Designing a minibinder against a pentapeptide repeat-containing protein

Target, a pentapeptide repeat-containing protein from Eubacteriales: MRIMEPVLPREMETAIPLEEALAMAAAYEEPVYGYAFAGGSAAGHQLEKTEYKACIFTNCRFTGAALSGAWFQNAVFENCDLSGAKLLEATLQKVRLRGCKLSGVNFAAAVLSDVTLEECVAEGAVFSEAVFKNVIFRKDNLRSAVFWDVKRRSVFRFQDCCLVQAEFLHTSLNGQDLTTCDIEGAGFSGEEELRGAKVTPVQACELAKLLGVIIE

Starting binder: MSRKLTEEEYEENKRKYAALSPSEKKEHRAFLRAYLAENGMTFADLITGEGIDKNTIFTGFEEYLAEKNQ

A model of the two together, with the target as the first chain:
Amino acid sequence: MRIMEPVLPREMETAIPLEEALAMAAAYEEPVYGYAFAGGSAAGHQLEKTEYKACIFTNCRFTGAALSGAWFQNAVFENCDLSGAKLLEATLQKVRLRGCKLSGVNFAAAVLSDVTLEECVAEGAVFSEAVFKNVIFRKDNLRSAVFWDVKRRSVFRFQDCCLVQAEFLHTSLNGQDLTTCDIEGAGFSGEEELRGAKVTPVQACELAKLLGVIIE
Amino acid sequence: MSRKLTEEEYEENKRKYAALSPSEKKEHRAFLRAYLAENGMTFADLITGEGIDKNTIFTGFEEYLAEKNQ
Repeated sequence: MRIMEPVLPREMETAIPLEEALAMAAAYEEPVYGYAFAGGSAAGHQLEKTEYKACIFTNCRFTGAALSGAWFQNAVFENCDLSGAKLLEATLQKVRLRGCKLSGVNFAAAVLSDVTLEECVAEGAVFSEAVFKNVIFRKDNLRSAVFWDVKRRSVFRFQDCCLVQAEFLHTSLNGQDLTTCDIEGAGFSGEEELRGAKVTPVQACELAKLLGVIIE
Repeated sequence: MSRKLTEEEYEENKRKYAALSPSEKKEHRAFLRAYLAENGMTFADLITGEGIDKNTIFTGFEEYLAEKNQ
């Protein structure tokens, strides 16, 4: 599996605050393009259907931001707080999130293409009805995350993730290697989601509880 | 200074902004920053719970154009 990395220009605007760029782009209905932001806050702001292209966000706050329908193309988020952000029906193309807080983030019906989440805290994140096309979750805390009815348009992978109590209702894990993950208490509507998944013997014992087997 | 712009005026100002050279766009941004500061504001104050205060930005743009054409 090969994931396309964000493409960034050699020269980026580094002196404009996040808030200024957002206000100007919204007023003139232009993409937020070519910025490297260090700090700043859009917490709780209404940013529906906004466009971001070739941007780096470092230590930025998007806590609770309304980003439904937003479009991120070639974006890097490092150490940002997007907890509770609403990204319903958003589009992420060639996006890397590293070290971000994503607790309770809502990606329902979002389209994720060539996206990497690395070392993120995404407890309770919602991916219901999301479309995955080359998505990697690496070293993420996805405790209690919701993956209901995920539409697979290409591959996705979990590597070294916490999936404790994660929900996979109507989401096929065929071809997934879960052996590096903690899946204790993960929820499924039945065995169909697990068909073709690779697990350890210990994990298999845990999953056998779904069949009503008592393990001693 | 903030007046309510019509949709037609909004579109006209967007076209005028798009016609600016890169250096003119930088001048406009610097002008707008000073314009806000004169009223005790920053760009953060334009981001409200109801969205971006576009009227203030476009009113500041009209002031920039008026001063530039003097």

All structures and outcomes here are computed predictions, not measurements.

Trial 1. Problem: Binder loop residue E50 only grazes target Q46. What does E50Q do to the predicted strength of the complex? Solution: Nothing notable. Q50 grazes the same residue, so the charge probably matters little here. The starting binder remains the working design.

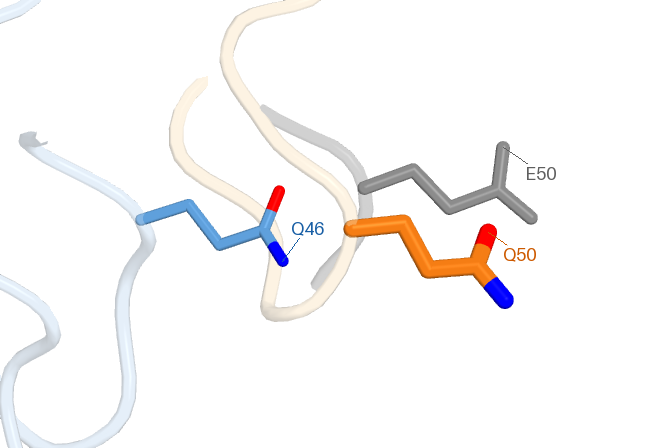
E50Q beside target Q46, with the old side chain in gray, the new one in orange and the target in blue. Throughout, dashed lines are the polar contacts of just the one model drawn; the discussion ignores those that don't recur across predictions.

Trial 2. Problem: Binder loop residue I47 rests against target E19, L22 and H45. Does I47F send predicted binding up or down, or leave it flat? Solution: Up. F47 lies against target L22, A23 and H45, and its broad ring probably fills this largely nonpolar patch better. Elsewhere, binder Y17 gains contact with target M24 and a hydrogen bond to E30, while some other contacts lapse. I47F joins the working design.

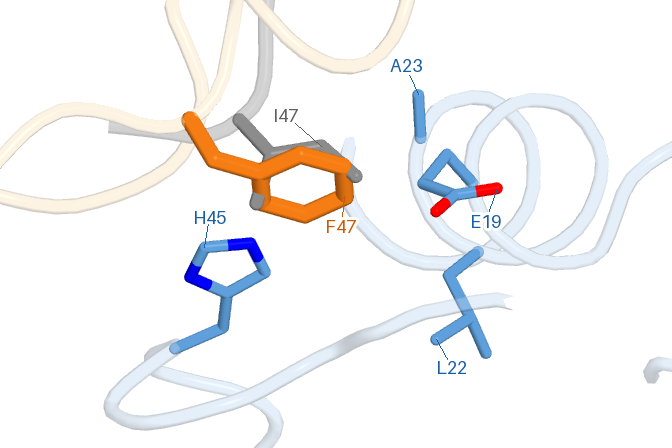
I47F with target E19, L22, A23 and H45.

Trial 3. Problem: R29, in the binder's second helix, forms a salt bridge with target E20 and touches M24. Is R29L positive, negative or null for predicted affinity? Solution: Positive. L29 gives up the bridge and meets target I16 and M24, nonpolar neighbors that likely suit leucine better. Binder K26 also gains a salt bridge to target E13, and binder L32 reaches target M24. R29L is carried forward.

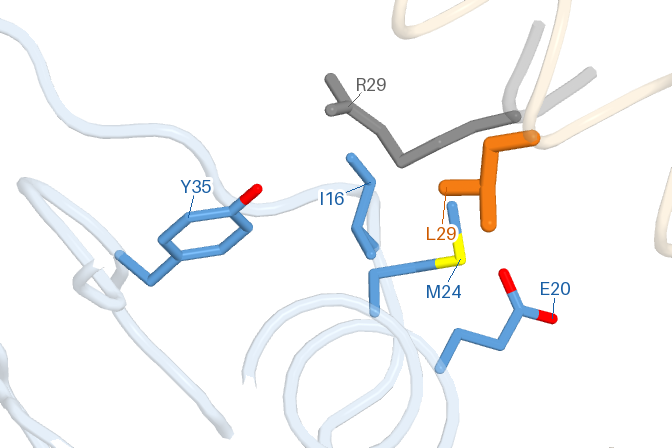
R29L with target I16, E20, M24 and Y35.

Trial 4. Problem: K54, in the binder's third helix, leans on target A27 and forms a salt bridge with target E29. Is K54L bad news for predicted binding? Solution: Yes, very bad news. L54 only brushes target A27 and Y28, and binder I52 loses its hold on target A23, A26 and A27, although binder Y10 gains hydrogen bonds. The lysine may help seat this side of the binder. The working design keeps K54.

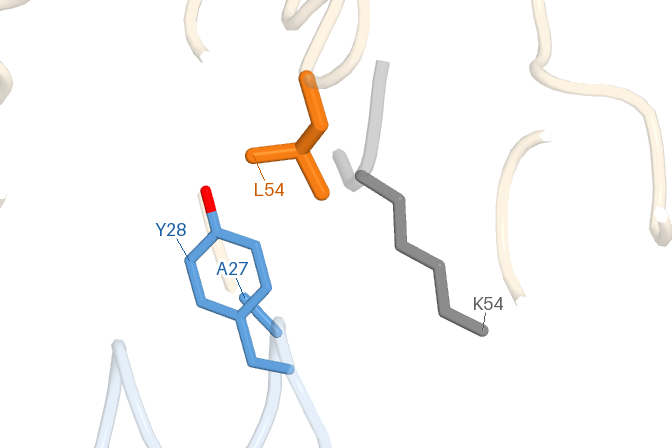
K54L with target A27 and Y28, the old binder overlaid on the new pose.

Trial 5. Problem: Binder loop residue T48 makes glancing contact with target Q46. What does T48E do to the modelled strength of the complex? Solution: Weakens it. E48 finds no lasting partner on the target. The contacts explain little, though an added negative charge may be unwelcome near this acidic surface. T48 stays.

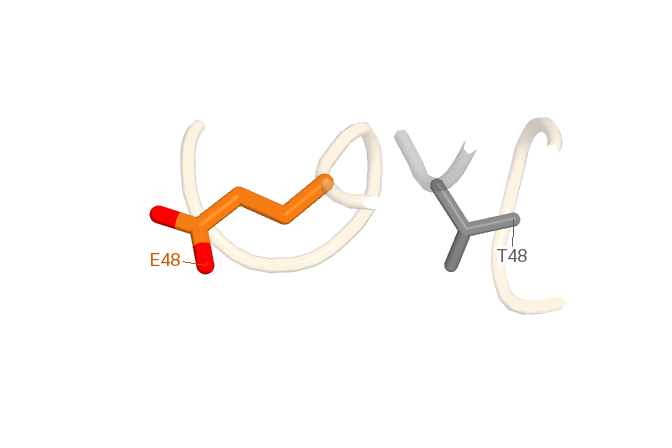
T48E, with no target residue near enough to draw.

Trial 6. Problem: Binder F47 now sits against target L22, A23, H45 and L47. With F47L, is computed binding up, down or flat? Solution: Down. The new leucine touches target E19, L22, A23 and H45 and makes a backbone hydrogen bond to H45, but misses target L47. Since isoleucine also trails phenylalanine here, the patch seems to prefer an aromatic ring to a smaller, branched side chain. F47 stays.

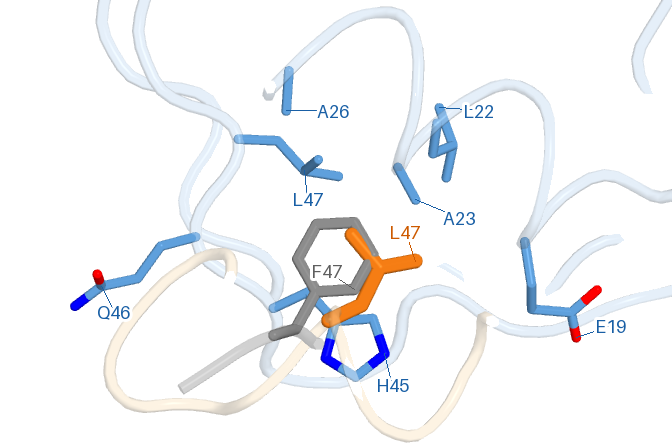
Binder change F47L with target E19, L22, A23, A26, H45, Q46 and L47.

Trial 7. Problem: H28, in the binder's second helix, hydrogen bonds to target Y28. How does H28F rate for predicted affinity: positive, negative or null? Solution: Strongly negative. F28 presses against target M24 and Y28 but cannot make the hydrogen bond. Among other shifts, the salt bridge from binder K26 to target E13 disappears. Added nonpolar contact apparently cannot replace a well-placed polar bond. The change is dropped.

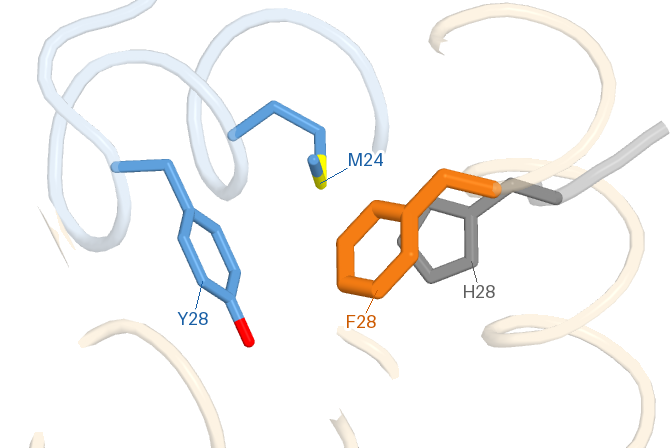
H28F with target M24 and Y28.

Trial 8. Problem: Binder loop residue I52 covers target A23, A26 and A27. Is I52F expected to be bad news for binding? Solution: Yes, it is. F52 covers the same alanines, while binder K54 loses its salt bridge to target E29. Alanines offer a shallow surface, so the extra bulk may disturb neighbors without finding anything more to fill. The working design keeps I52.

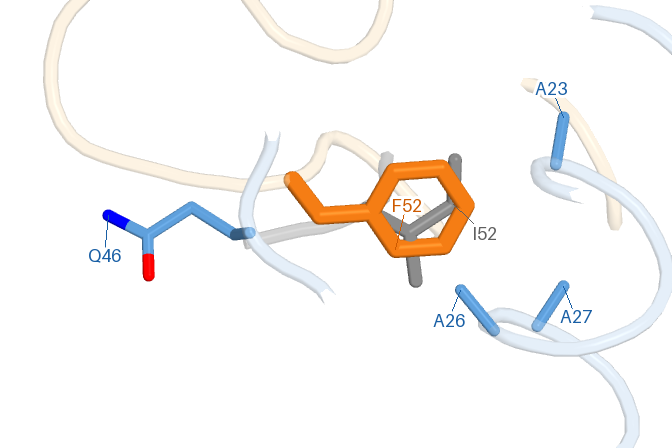
I52F with target A23, A26, A27 and Q46.

Trial 9. Problem: Binder loop residue F43 lies against target E20 and A23. What does F43N do to the computed strength of the complex? Solution: Weakens it greatly. The binder can no longer be placed reliably on the target, so no new contacts can be described. The ring plausibly anchors the loop, and may support the binder's own fold, in a way that small, polar asparagine cannot. F43 stays.

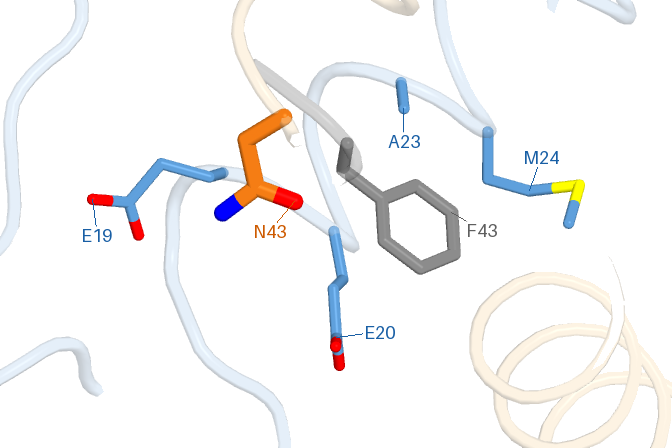
F43N with target E19, E20, A23 and M24.

Trial 10. Problem: Binder K54 touches target A27 and pairs with target E29. Up, down or flat: how does K54D affect predicted binding? Solution: Down. D54 still touches A27, but the salt bridge is gone, as is the hydrogen bond from binder H28 to target Y28. Both replacements for K54 lose the bridge, suggesting that the positive charge matters, though charge alone does not explain why leucine fares worse than aspartate. K54 stays.

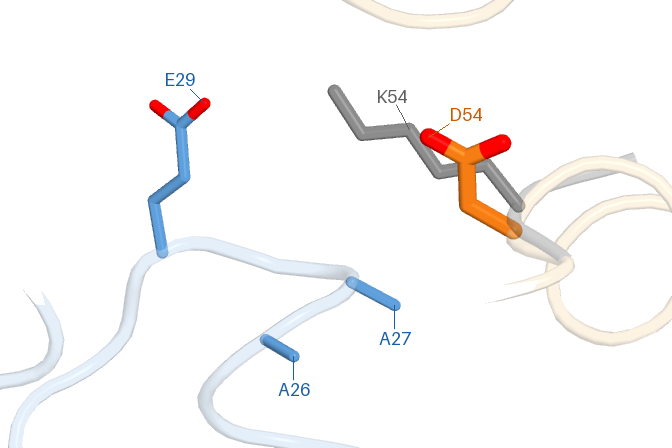
K54D with target A26, A27 and E29.

Trial 11. Problem: K26, in the binder's second helix, forms a salt bridge with target E13. Is K26N positive, negative or null for modelled affinity? Solution: Negative. N26 makes no consistent contact with the target, probably because it lacks both the reach and the charge to pair with the glutamate. The working design keeps K26.

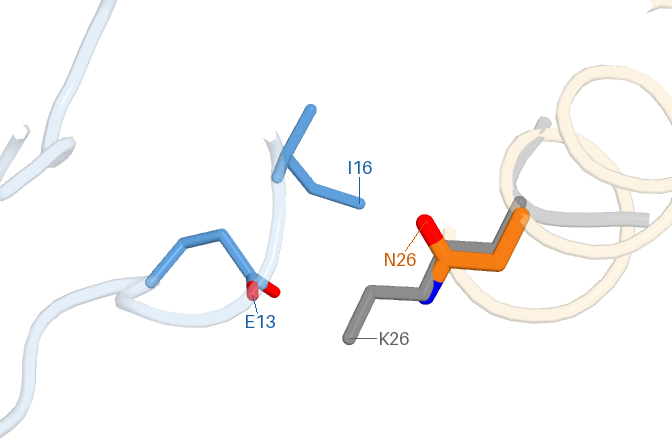
K26N with target E13 and I16.

Trial 12. Problem: Binder loop residue A44 just skims target H45. Is A44S bad news for predicted binding? Solution: No, neither good nor bad. S44 makes only faint contact with target E19, S41 and H45, so its hydroxyl seems to find nothing useful to do. The change is not carried forward.

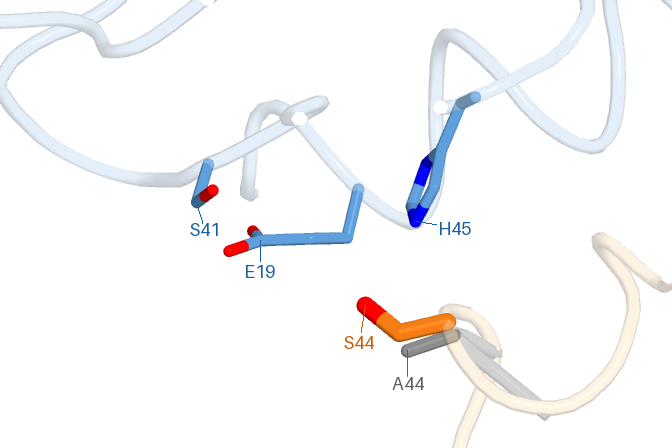
A44S with target E19, S41 and H45.

Trial 13. Problem: R33, in the binder's second helix, forms a salt bridge with target E20. What is R33V predicted to do to the strength of the complex? Solution: Weaken it severely. V33 scarcely reaches E20, and binder F47 loses touch with target L47. With binder R29 already replaced, this change probably leaves E20 at the interface without a positive partner. R33 stays.

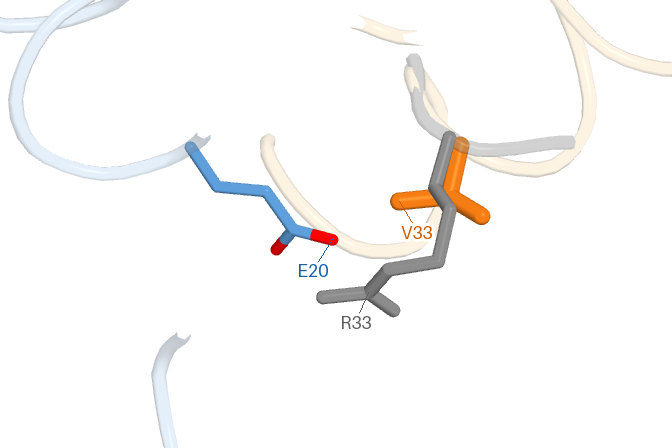
R33V with target E20.

Trial 14. Problem: N55, in the binder's third helix, has no stable contact with the target. With N55D, is predicted binding up, down or flat? Solution: Up. D55 has no stable contact either, so the contacts do not explain the gain. One possibility is that aspartate steadies the binder itself, as negative charges near the start of a helix often do. N55D joins the working design.

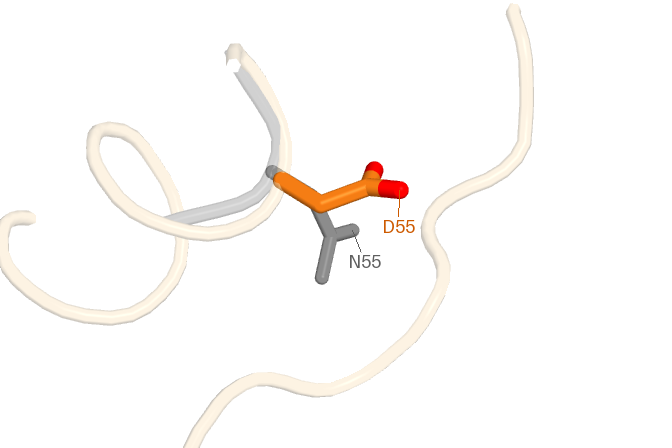
N55D, with no target residue close enough to show.

Trial 15. Problem: Binder I52 still rests on target A23, A26 and A27. How does I52L rate for expected affinity: positive, negative or null? Solution: Null, most likely. L52 keeps A26 and A27 but loses A23, while binder H28 picks up target M24. Taken with I52F, this suggests that moderate size matters more here than exact branching. The working design keeps I52.

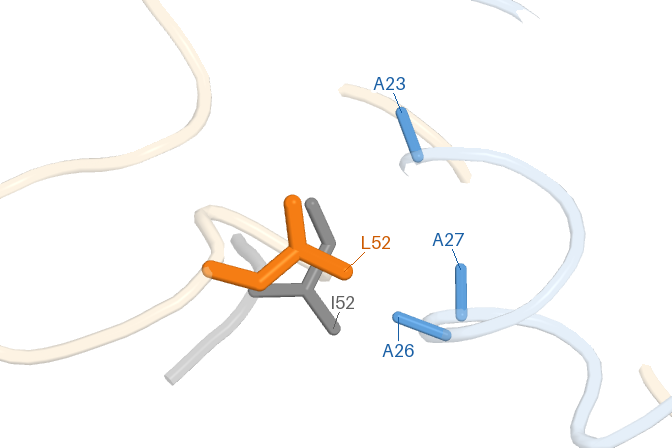
I52L with target A23, A26 and A27.

Trial 16. Problem: Binder L29 now nestles against target I16, E20 and M24. Is L29Y bad news for computed binding? Solution: Yes, by a wide margin. Y29 keeps I16 and M24 and adds a hydrogen bond to target Y35, but loses E20. As leucine beats both arginine and tyrosine, this spot seems to favor a compact nonpolar side chain over a larger one with a polar tip. L29 stays.

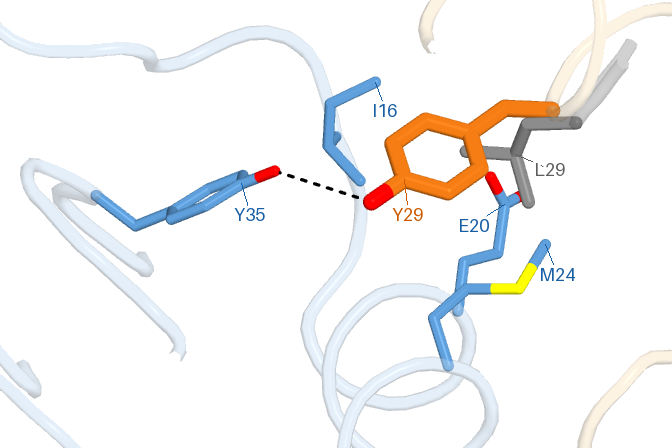
L29Y with target I16, E20, M24 and Y35.

The best design overall combines R29L, I47F and N55D, and is predicted to bind far better than the starting binder.

Final binder: MSRKLTEEEYEENKRKYAALSPSEKKEHLAFLRAYLAENGMTFADLFTGEGIDKDTIFTGFEEYLAEKNQ

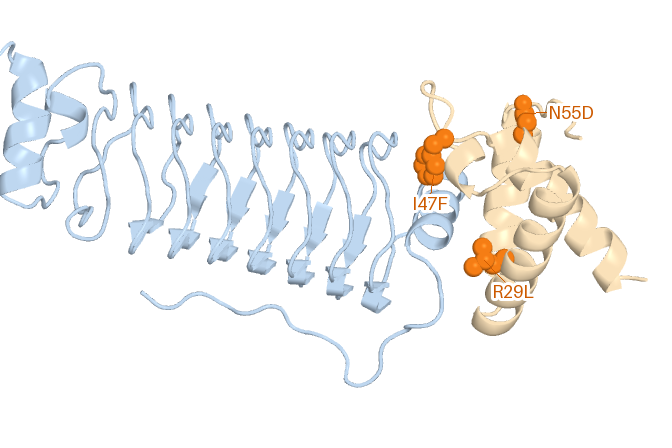
The final complex, with the target in pale blue, the binder in pale orange and the side chains that differ from the start as orange spheres.

The predictions favor a binder that covers the target's nonpolar surface, from I16 and L22 through Y28, with side chains of fitting size. On the binder, that means phenylalanine at 43 and 47, leucine at 29, and isoleucine or leucine at 52. Binder Y17, I57 and F58 add to the cover around target Y28, though no trial changes them.

They also favor long, positive side chains facing the surrounding glutamates: binder K26 with target E13, R33 with E20, and K54 with E29. Binder K14 and K25 make similar, untested pairs with target E29 and E30. Histidine at binder position 28 supplies a hydrogen bond to target Y28, and aspartate at 55 is favored without a steady target contact. Binder positions 44 and 50 tolerate the mild changes tried.

The predictions argue against removing the positive charges at binder positions 26, 33 and 54, shrinking the rings at 43 and 47, placing bulkier aromatics at 28, 29 or 52, and putting glutamate at 48. A polar bond is not enough by itself: at position 29, a good nonpolar fit appears to outweigh both a salt bridge and a hydrogen bond.